Interviewer: The target is the RGS domain of RGS domain-containing serine/threonine-protein kinase A from Dictyostelium discoideum.

Its sequence is: KFIETITDPTTLNSFRSFMENTQSNENLEFFLEVKRFNTIQDQVLLKHTCDDIWRRFFDDLAVTQLCVESSLKKLINNRRENPTHSMFNEVLDLLLDDIVCDAFRNYISSPFNPEWK

The starting minibinder, 92 residues long, is: SEAEEHALILDFLEMLREKGEELQTDPEALEAHKKGVREWAKKRAEEEGGPPLTPEELEAEAEEAASQLDDFKSFVDLLMNQLRISAALAAQ

Structure prediction before any mutation:
């Protein structure tokens, strides 16, 4: 019964398409990377991952640069010397409403909305 | 890995569900969200080069967002249930 549901190609494609489209939002990508970062216990790997997050989302040349105030960006840069699992919290709080709003609009504007009712 | 990706997606969906609950139970949170929707709609109209949205159109966008919260939460619940069942079947 569930196996039949998950093997329905139309439902699976719609489900994956919604998630892939939502996940390509840079704010959500950052949120998910920080969640992964927070699972890292090894300090060397934590530092390396922190620097990757900086290059990807904060550096002036980053392709997926987040829109954050200069003062907050400077604060995050200073924290990179001694990374912690709380270092990105202020940025996450600022971005949460945008992440939710974007996911919500993707659902409302999609063909999935009429099909689920 | 597929399992790691699966867990991250579930965490994201749980966050959306929790935010949806907050918007339905805290009037100040709902008003802040509606203000954000109006600003988002205003910016989008400017980027598309069309005429500015009227105040009535902006409020309609905010009210649509508020009216769709239950449907959105139900959709999120459906996605979470399907992912959990898929993970359980893979684990046998």
């Amino acid at each position: 019964k569930f196996i039949e549901t998950i093997t329905d190609p139309t439902t699976l494609n719609s489900f994956r398409s919604f998630m892939e489209n939502t996940q390509s939002n840079e704010n959500l990508e950052f949120f998910l990377e920080v969640k992964r970062f927070n699972t890292i216990q090894d300090q060397v790997l934590l530092k390396h991952t922190c620097d990757d997050i900086w290059r990807r989302f904060f550096d002036d040349l980053a392709v997926t640069q987040l829109c954050v105030e200069s003062s907050l960006k400077k604060l995050i840069n200073n924290r990179r010397e001694n990374p912690t699992h709380s270092m990105f919290n202020e940025v996450l709080d600022l971005l949460l409403d945008d992440i939710v709003c974007d996911a919500f609009r993707n659902y409302i504007s999609s063909p999935f909305n009429p099909e689920w009712k | 890995s597929e399992a790691e990706e699966h867990a991250l997606i579930l965490d994201f969906l749980e966050m959306l569900r929790e935010k949806g609950e907050e918007l339905q139970t805290d009037p100040e949170a709902l008003e802040a969200h509606k203000k954000g929707v109006r600003e988002w709609a205003k910016k989008r109209a400017e980027e598309e080069g069309g005429p500015p949205l009227t105040p009535e159109e902006l409020e309609a966008e905010a009210e649509e967002a508020a009216s769709q919260l239950d449907d959105f939460k139900s959709f999120v619940d459906l996605l979470m249930n399907q992912l959990r069942i898929s993970a359980a079947l893979a684990a046998q």

Where is the site?

Designer: On a mostly helical surface with adjoining loop residues. All structures and binding effects here come from computation, not measurement.

Interviewer: What do L78Y and L83V, in binder helix 3, do to affinity?

Designer: They lower predicted affinity, so the start remains our baseline, the design to beat. Neither design docks reliably, so contacts cannot say why.

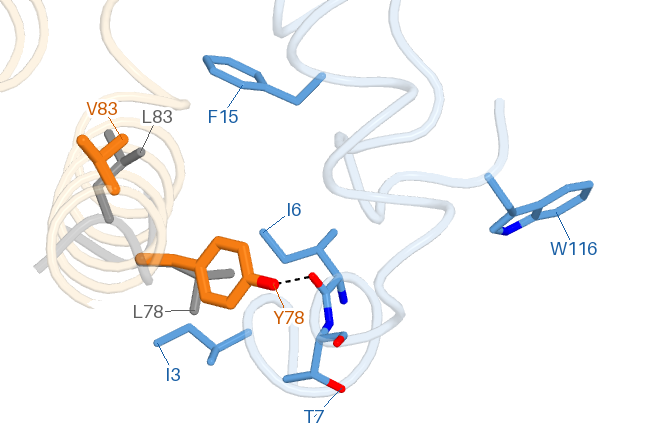
L78Y and L83V with target Ile6, Phe15 and Trp116; old side chains are gray, new ones orange and target residues blue. Only one of the repeated predictions is pictured each time, with dashes for its possible hydrogen bonds; some don't hold up in repeat predictions, and the text doesn't count them.

Interviewer: How does the candidate with F75I and Q82V rank?

Designer: Below the baseline in predicted binding. Both helix 3 replacements are beta-branched, which may strain a helix, but the docking is too uncertain to interpret.

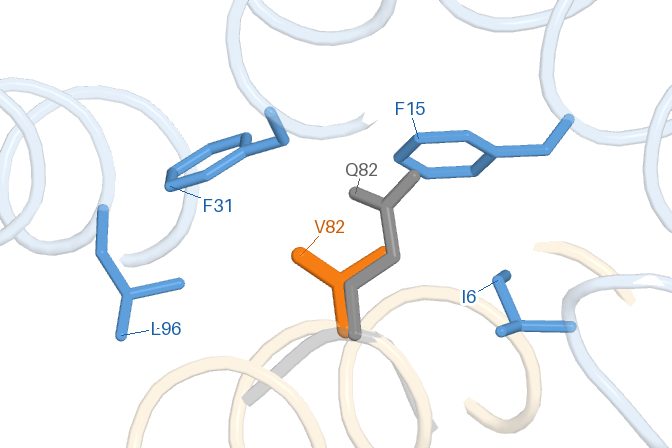
Q82V with target Phe15 and Phe31, the old binder overlaid on the new pose.

Interviewer: With D71S and S86V, does the binder hold on any differently?

Designer: Not really, by prediction. Helix 3 loses a charge and gains a small hydrophobic group, still without a dependable pose.

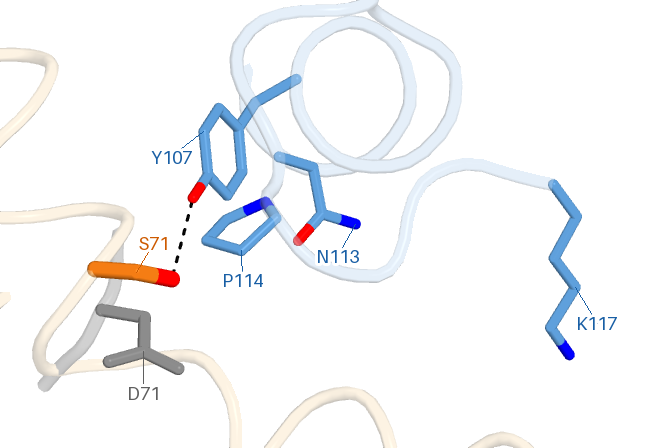
D71S with target Tyr107, Asn113 and Lys117.

Interviewer: Should A65Y and Q68I go into affinity maturation?

Designer: No, they are expected to undermine binding. They add hydrophobic surface to helix 3, but the binder's placement stays unresolved.

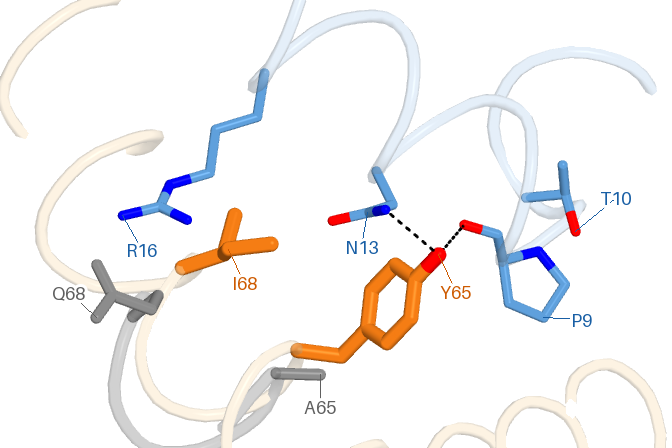
A65Y and Q68I with target Asn13 and Arg16, the old binder overlaid on the new pose.

Interviewer: What's the binding outcome of I9S and M15Y?

Designer: A predicted reduction. Helix 1 trades two hydrophobic side chains for a small polar one and an aromatic one, with no trustworthy contacts to explain the drop.

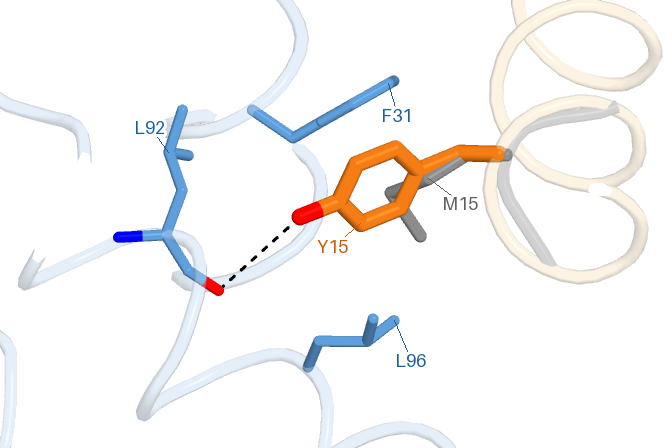
M15Y with target Phe31, Leu92 and Leu96, the old binder overlaid on the new pose.

Interviewer: Is G36R with L83V worth pursuing?

Designer: Yes, it is predicted to bind far better and becomes the baseline. A well-defined pose appears. In helix 2, where glycine offers no side chain, Arg36 forms salt bridges with target Asp97 and Asp98 and rests on target Leu94. Binder Val83 meets target Phe15. Charge pairing plausibly anchors the binder, though neither replacement is tested alone.

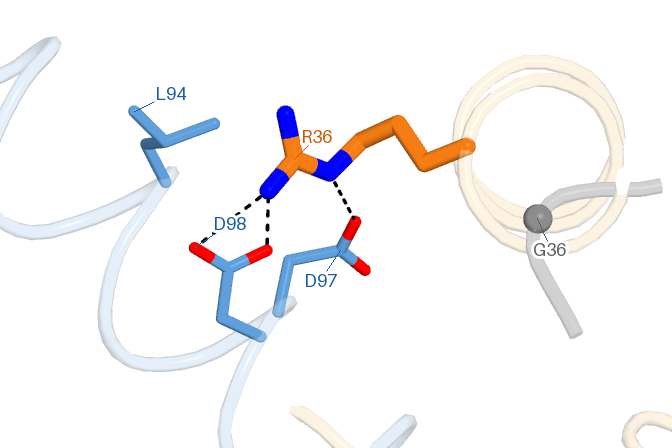
G36R with target Leu94, Asp97 and Asp98.

Interviewer: What do A7E and F75Y do to affinity?

Designer: They raise predicted affinity slightly, and both are kept. Position 7, in helix 1, makes no lasting contact either way. Binder Tyr75 lies against target Phe18 and Tyr107 just as phenylalanine does, while binder Val83 leaves target Phe15. The contacts don't explain the gain.

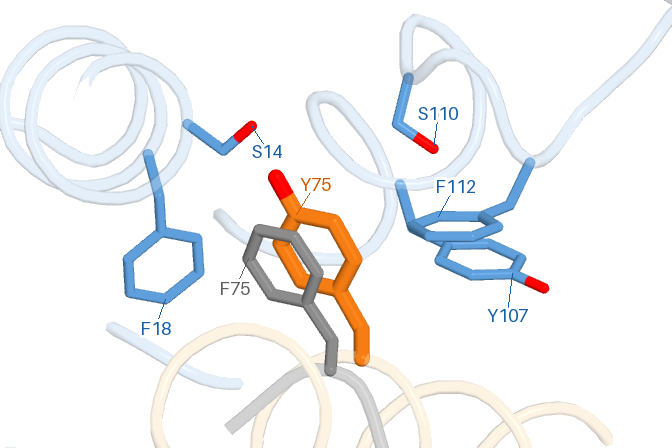
F75Y with target Phe18 and Tyr107.

Interviewer: Where does Y75F with L78Y rank?

Designer: Level with the baseline in predicted binding, so neither is kept. Binder Phe75 adds target Phe104, Pro114 and Trp116 to its partners. Unlike the unengaged leucine, binder Tyr78 hydrogen-bonds to target Ser14. Binder Leu16, Lys19 and Trp40 lose contacts, however, which may offset that.

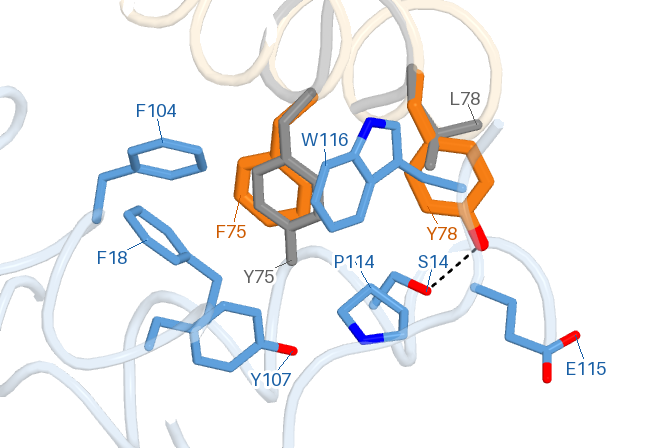
Y75F and L78Y with target Ser14, Phe18, Tyr107 and Trp116.

Interviewer: If we swap in V37K and L78Y, does the grip change?

Designer: Yes, the modelled grip weakens. Binder Val37, in helix 2, only grazes target Cys101. Lysine there pairs with target Asp102 but also approaches target Arg105, where repulsion may cancel the benefit. Binder Tyr78 again bonds to target Ser14, while helix 1 loses packing at Leu8, Ile9 and Phe12.

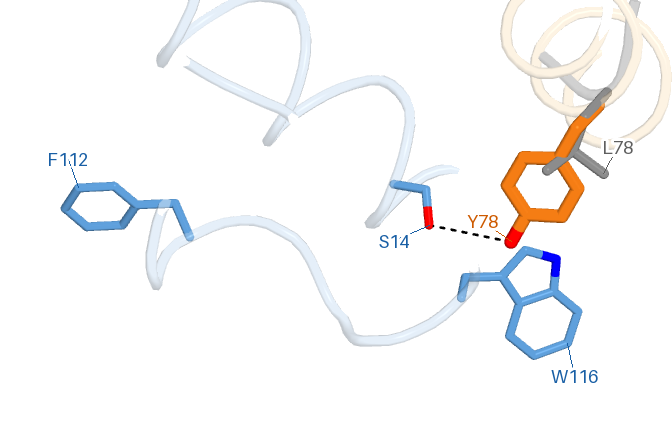
L78Y with target Ser14 and Trp116.

Interviewer: Do D71N and S86E belong in affinity maturation?

Designer: They're optional; predicted binding is about unchanged, and the baseline stays. Binder Asn71, unlike the idle aspartate, touches target Tyr107 and hydrogen-bonds to target Glu115. Binder Glu86 keeps serine's contact with target Leu12 and bonds to target Thr11. Such bonds may only replace those made with water.

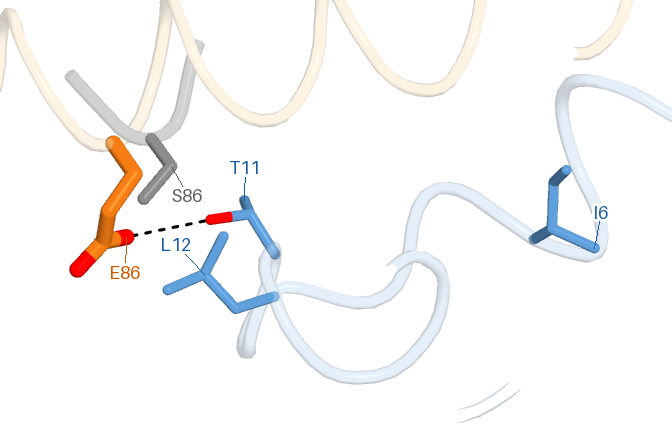
S86E with target Thr11 and Leu12.

Interviewer: What's the outcome of L16I with S86F?

Designer: A large reduction in predicted binding, and the pose becomes uncertain. In the baseline, Leu16 of helix 1 nestles among target Phe18, Leu96 and Ile99, and binder Ser86 sits against target Leu12. Altered branching could spoil the first fit, or a bulky ring crowd the second.

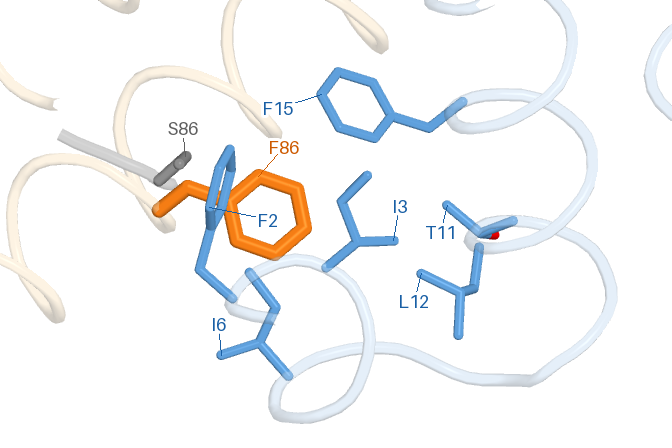
S86F with target Ile6, Leu12 and Phe15.

Interviewer: Is the candidate with F12M and Q82L worth pursuing?

Designer: No, it is computed to bind far worse and no longer docks reliably. Phe12, in helix 1, fits against target Met19, Leu28, Phe31 and Ile99, whereas binder Gln82 only brushes the surface. Losing the ring from that hydrophobic patch seems the likelier cause, though it isn't isolated.

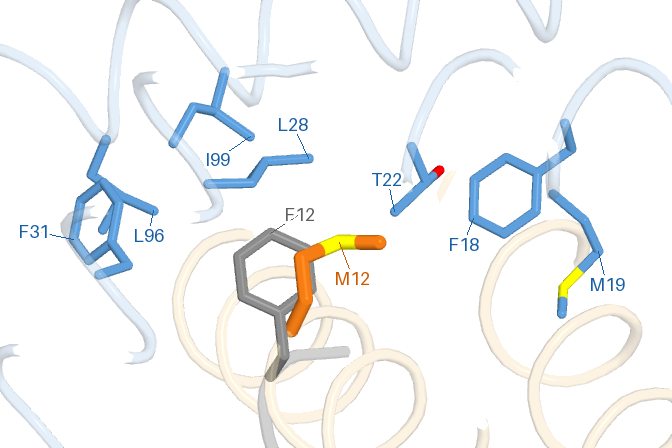
F12M with target Met19, Leu28, Phe31 and Ile99.

Interviewer: What do W40K and L78Y do to affinity?

Designer: They raise predicted affinity, and both join the baseline. Trp40, in helix 2, leans on target Arg105; lysine instead bridges target Asp98 and Asp102 and touches target Cys101. Binder Tyr78 adds a hydrogen bond to target Ser14 and contact with target Glu115, which leucine lacks. Lysine appears to suit this acidic stretch, but the gain belongs to the pair.

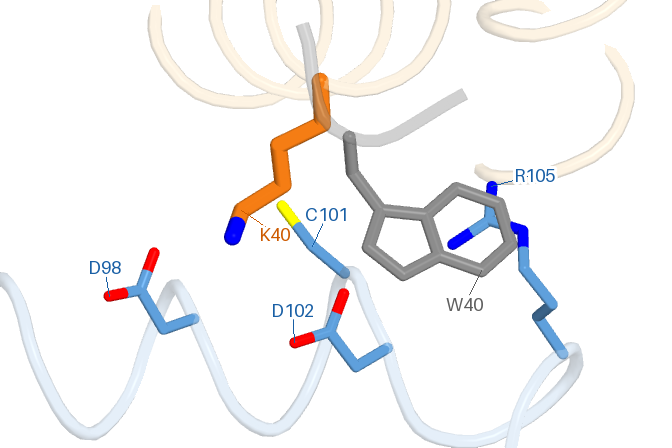
W40K with target Asp98, Cys101, Asp102 and Arg105.

Interviewer: How does F12L with K19T rank?

Designer: Far below the baseline in predicted binding. Binder Leu12 keeps target Met19 and Phe31 but misses target Leu28. Also in helix 1, Thr19 gives up lysine's salt bridge to target Asp93 and only skims target Leu96 and Val100. Either shortened side chain could be responsible.

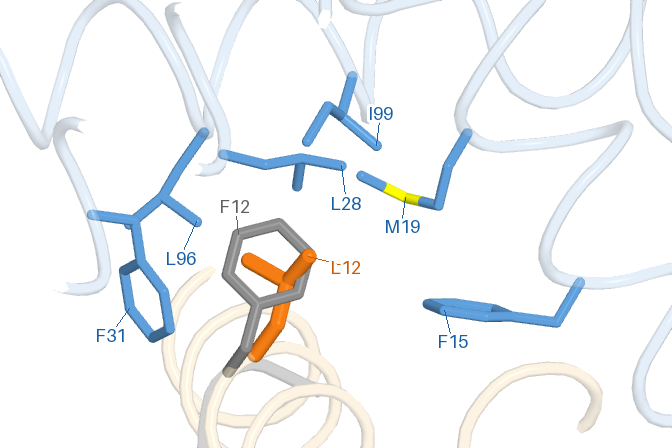
F12L with target Met19, Leu28 and Phe31.

Interviewer: With F12Q and S86E, does the binder hold on differently?

Designer: Yes, its predicted hold is far weaker, and the pose shifts. Binder Gln12 touches target Phe18 and Phe31, abandoning target Met19 and Leu28. Binder position 86 moves from target Leu12 to Thr11 and Phe15. Since S86E is tolerated alongside D71N, I suspect the polar amide in a hydrophobic patch.

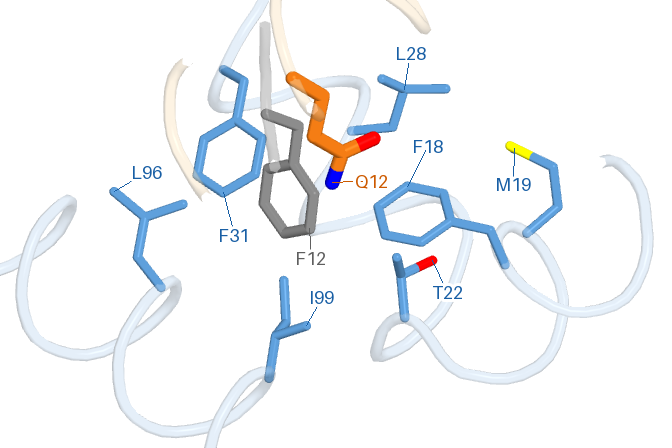
F12Q with target Phe18, Met19, Leu28 and Phe31.

Interviewer: Should V37I and Y75M go into affinity maturation?

Designer: They're optional; computed binding holds steady, so the baseline stands. Binder Ile37 touches target Cys101 as valine does. Binder Met75 loses tyrosine's contacts with target Ile108, Asn113 and Glu115, but retains target Phe18 and Tyr107 and adds target Phe2. Covering those rings may be enough.

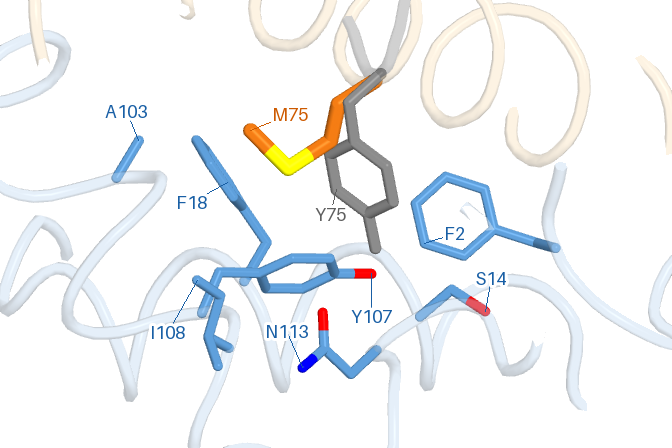
Y75M with target Phe2, Phe18, Tyr107 and Asn113.

Interviewer: What's the binding outcome of D11E and H33I?

Designer: No meaningful predicted shift, and neither is kept. Glu11, in helix 1, preserves aspartate's salt bridge to target Lys35. Ile33, in helix 2, loses histidine's hydrogen bond to target Asp97 but reaches target Phe104, perhaps an even trade.

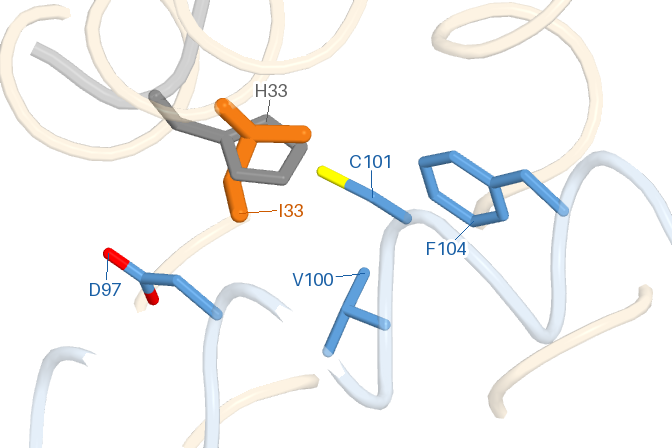
H33I with target Asp97, Val100, Cys101 and Phe104.

Interviewer: Which design comes out best overall?

Designer: The one carrying A7E, G36R, W40K, F75Y, L78Y and L83V. It has a confidently modelled interface and is predicted to bind far better than the start.

Its sequence is: SEAEEHELILDFLEMLREKGEELQTDPEALEAHKKRVREKAKKRAEEEGGPPLTPEELEAEAEEAASQLDDFKSYVDYLMNQVRISAALAAQ

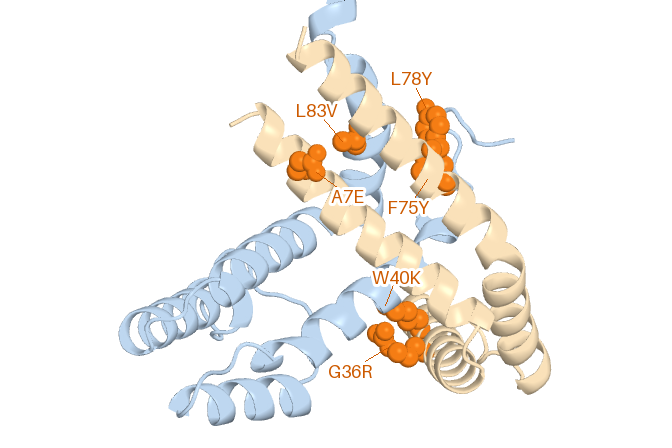
The final complex, with the target pale blue, the binder pale orange and side chains that differ from the start as orange spheres.

Interviewer: What does this target want from a binder?

Designer: The predictions favor hydrophobic packing flanked by matched charges. On helix 1, that means aromatic Phe12 against target Met19, Leu28 and Phe31, and aliphatic Leu16 against target Phe18, Leu96 and Ile99. Long, positive side chains at binder positions 19, 36 and 40 meet target Asp93, Asp97, Asp98 and Asp102. On helix 3, position 75 accepts an aromatic ring or methionine against target Phe18 and Tyr107, while Tyr78 reaches target Ser14, though its own benefit is unproven.

Allowing for the replacements being paired, the predictions argue against removing the binder's ring at 12, shortening its Lys19, combining beta-branching at 16 with bulk at 86, or putting lysine at 37, close to target Arg105.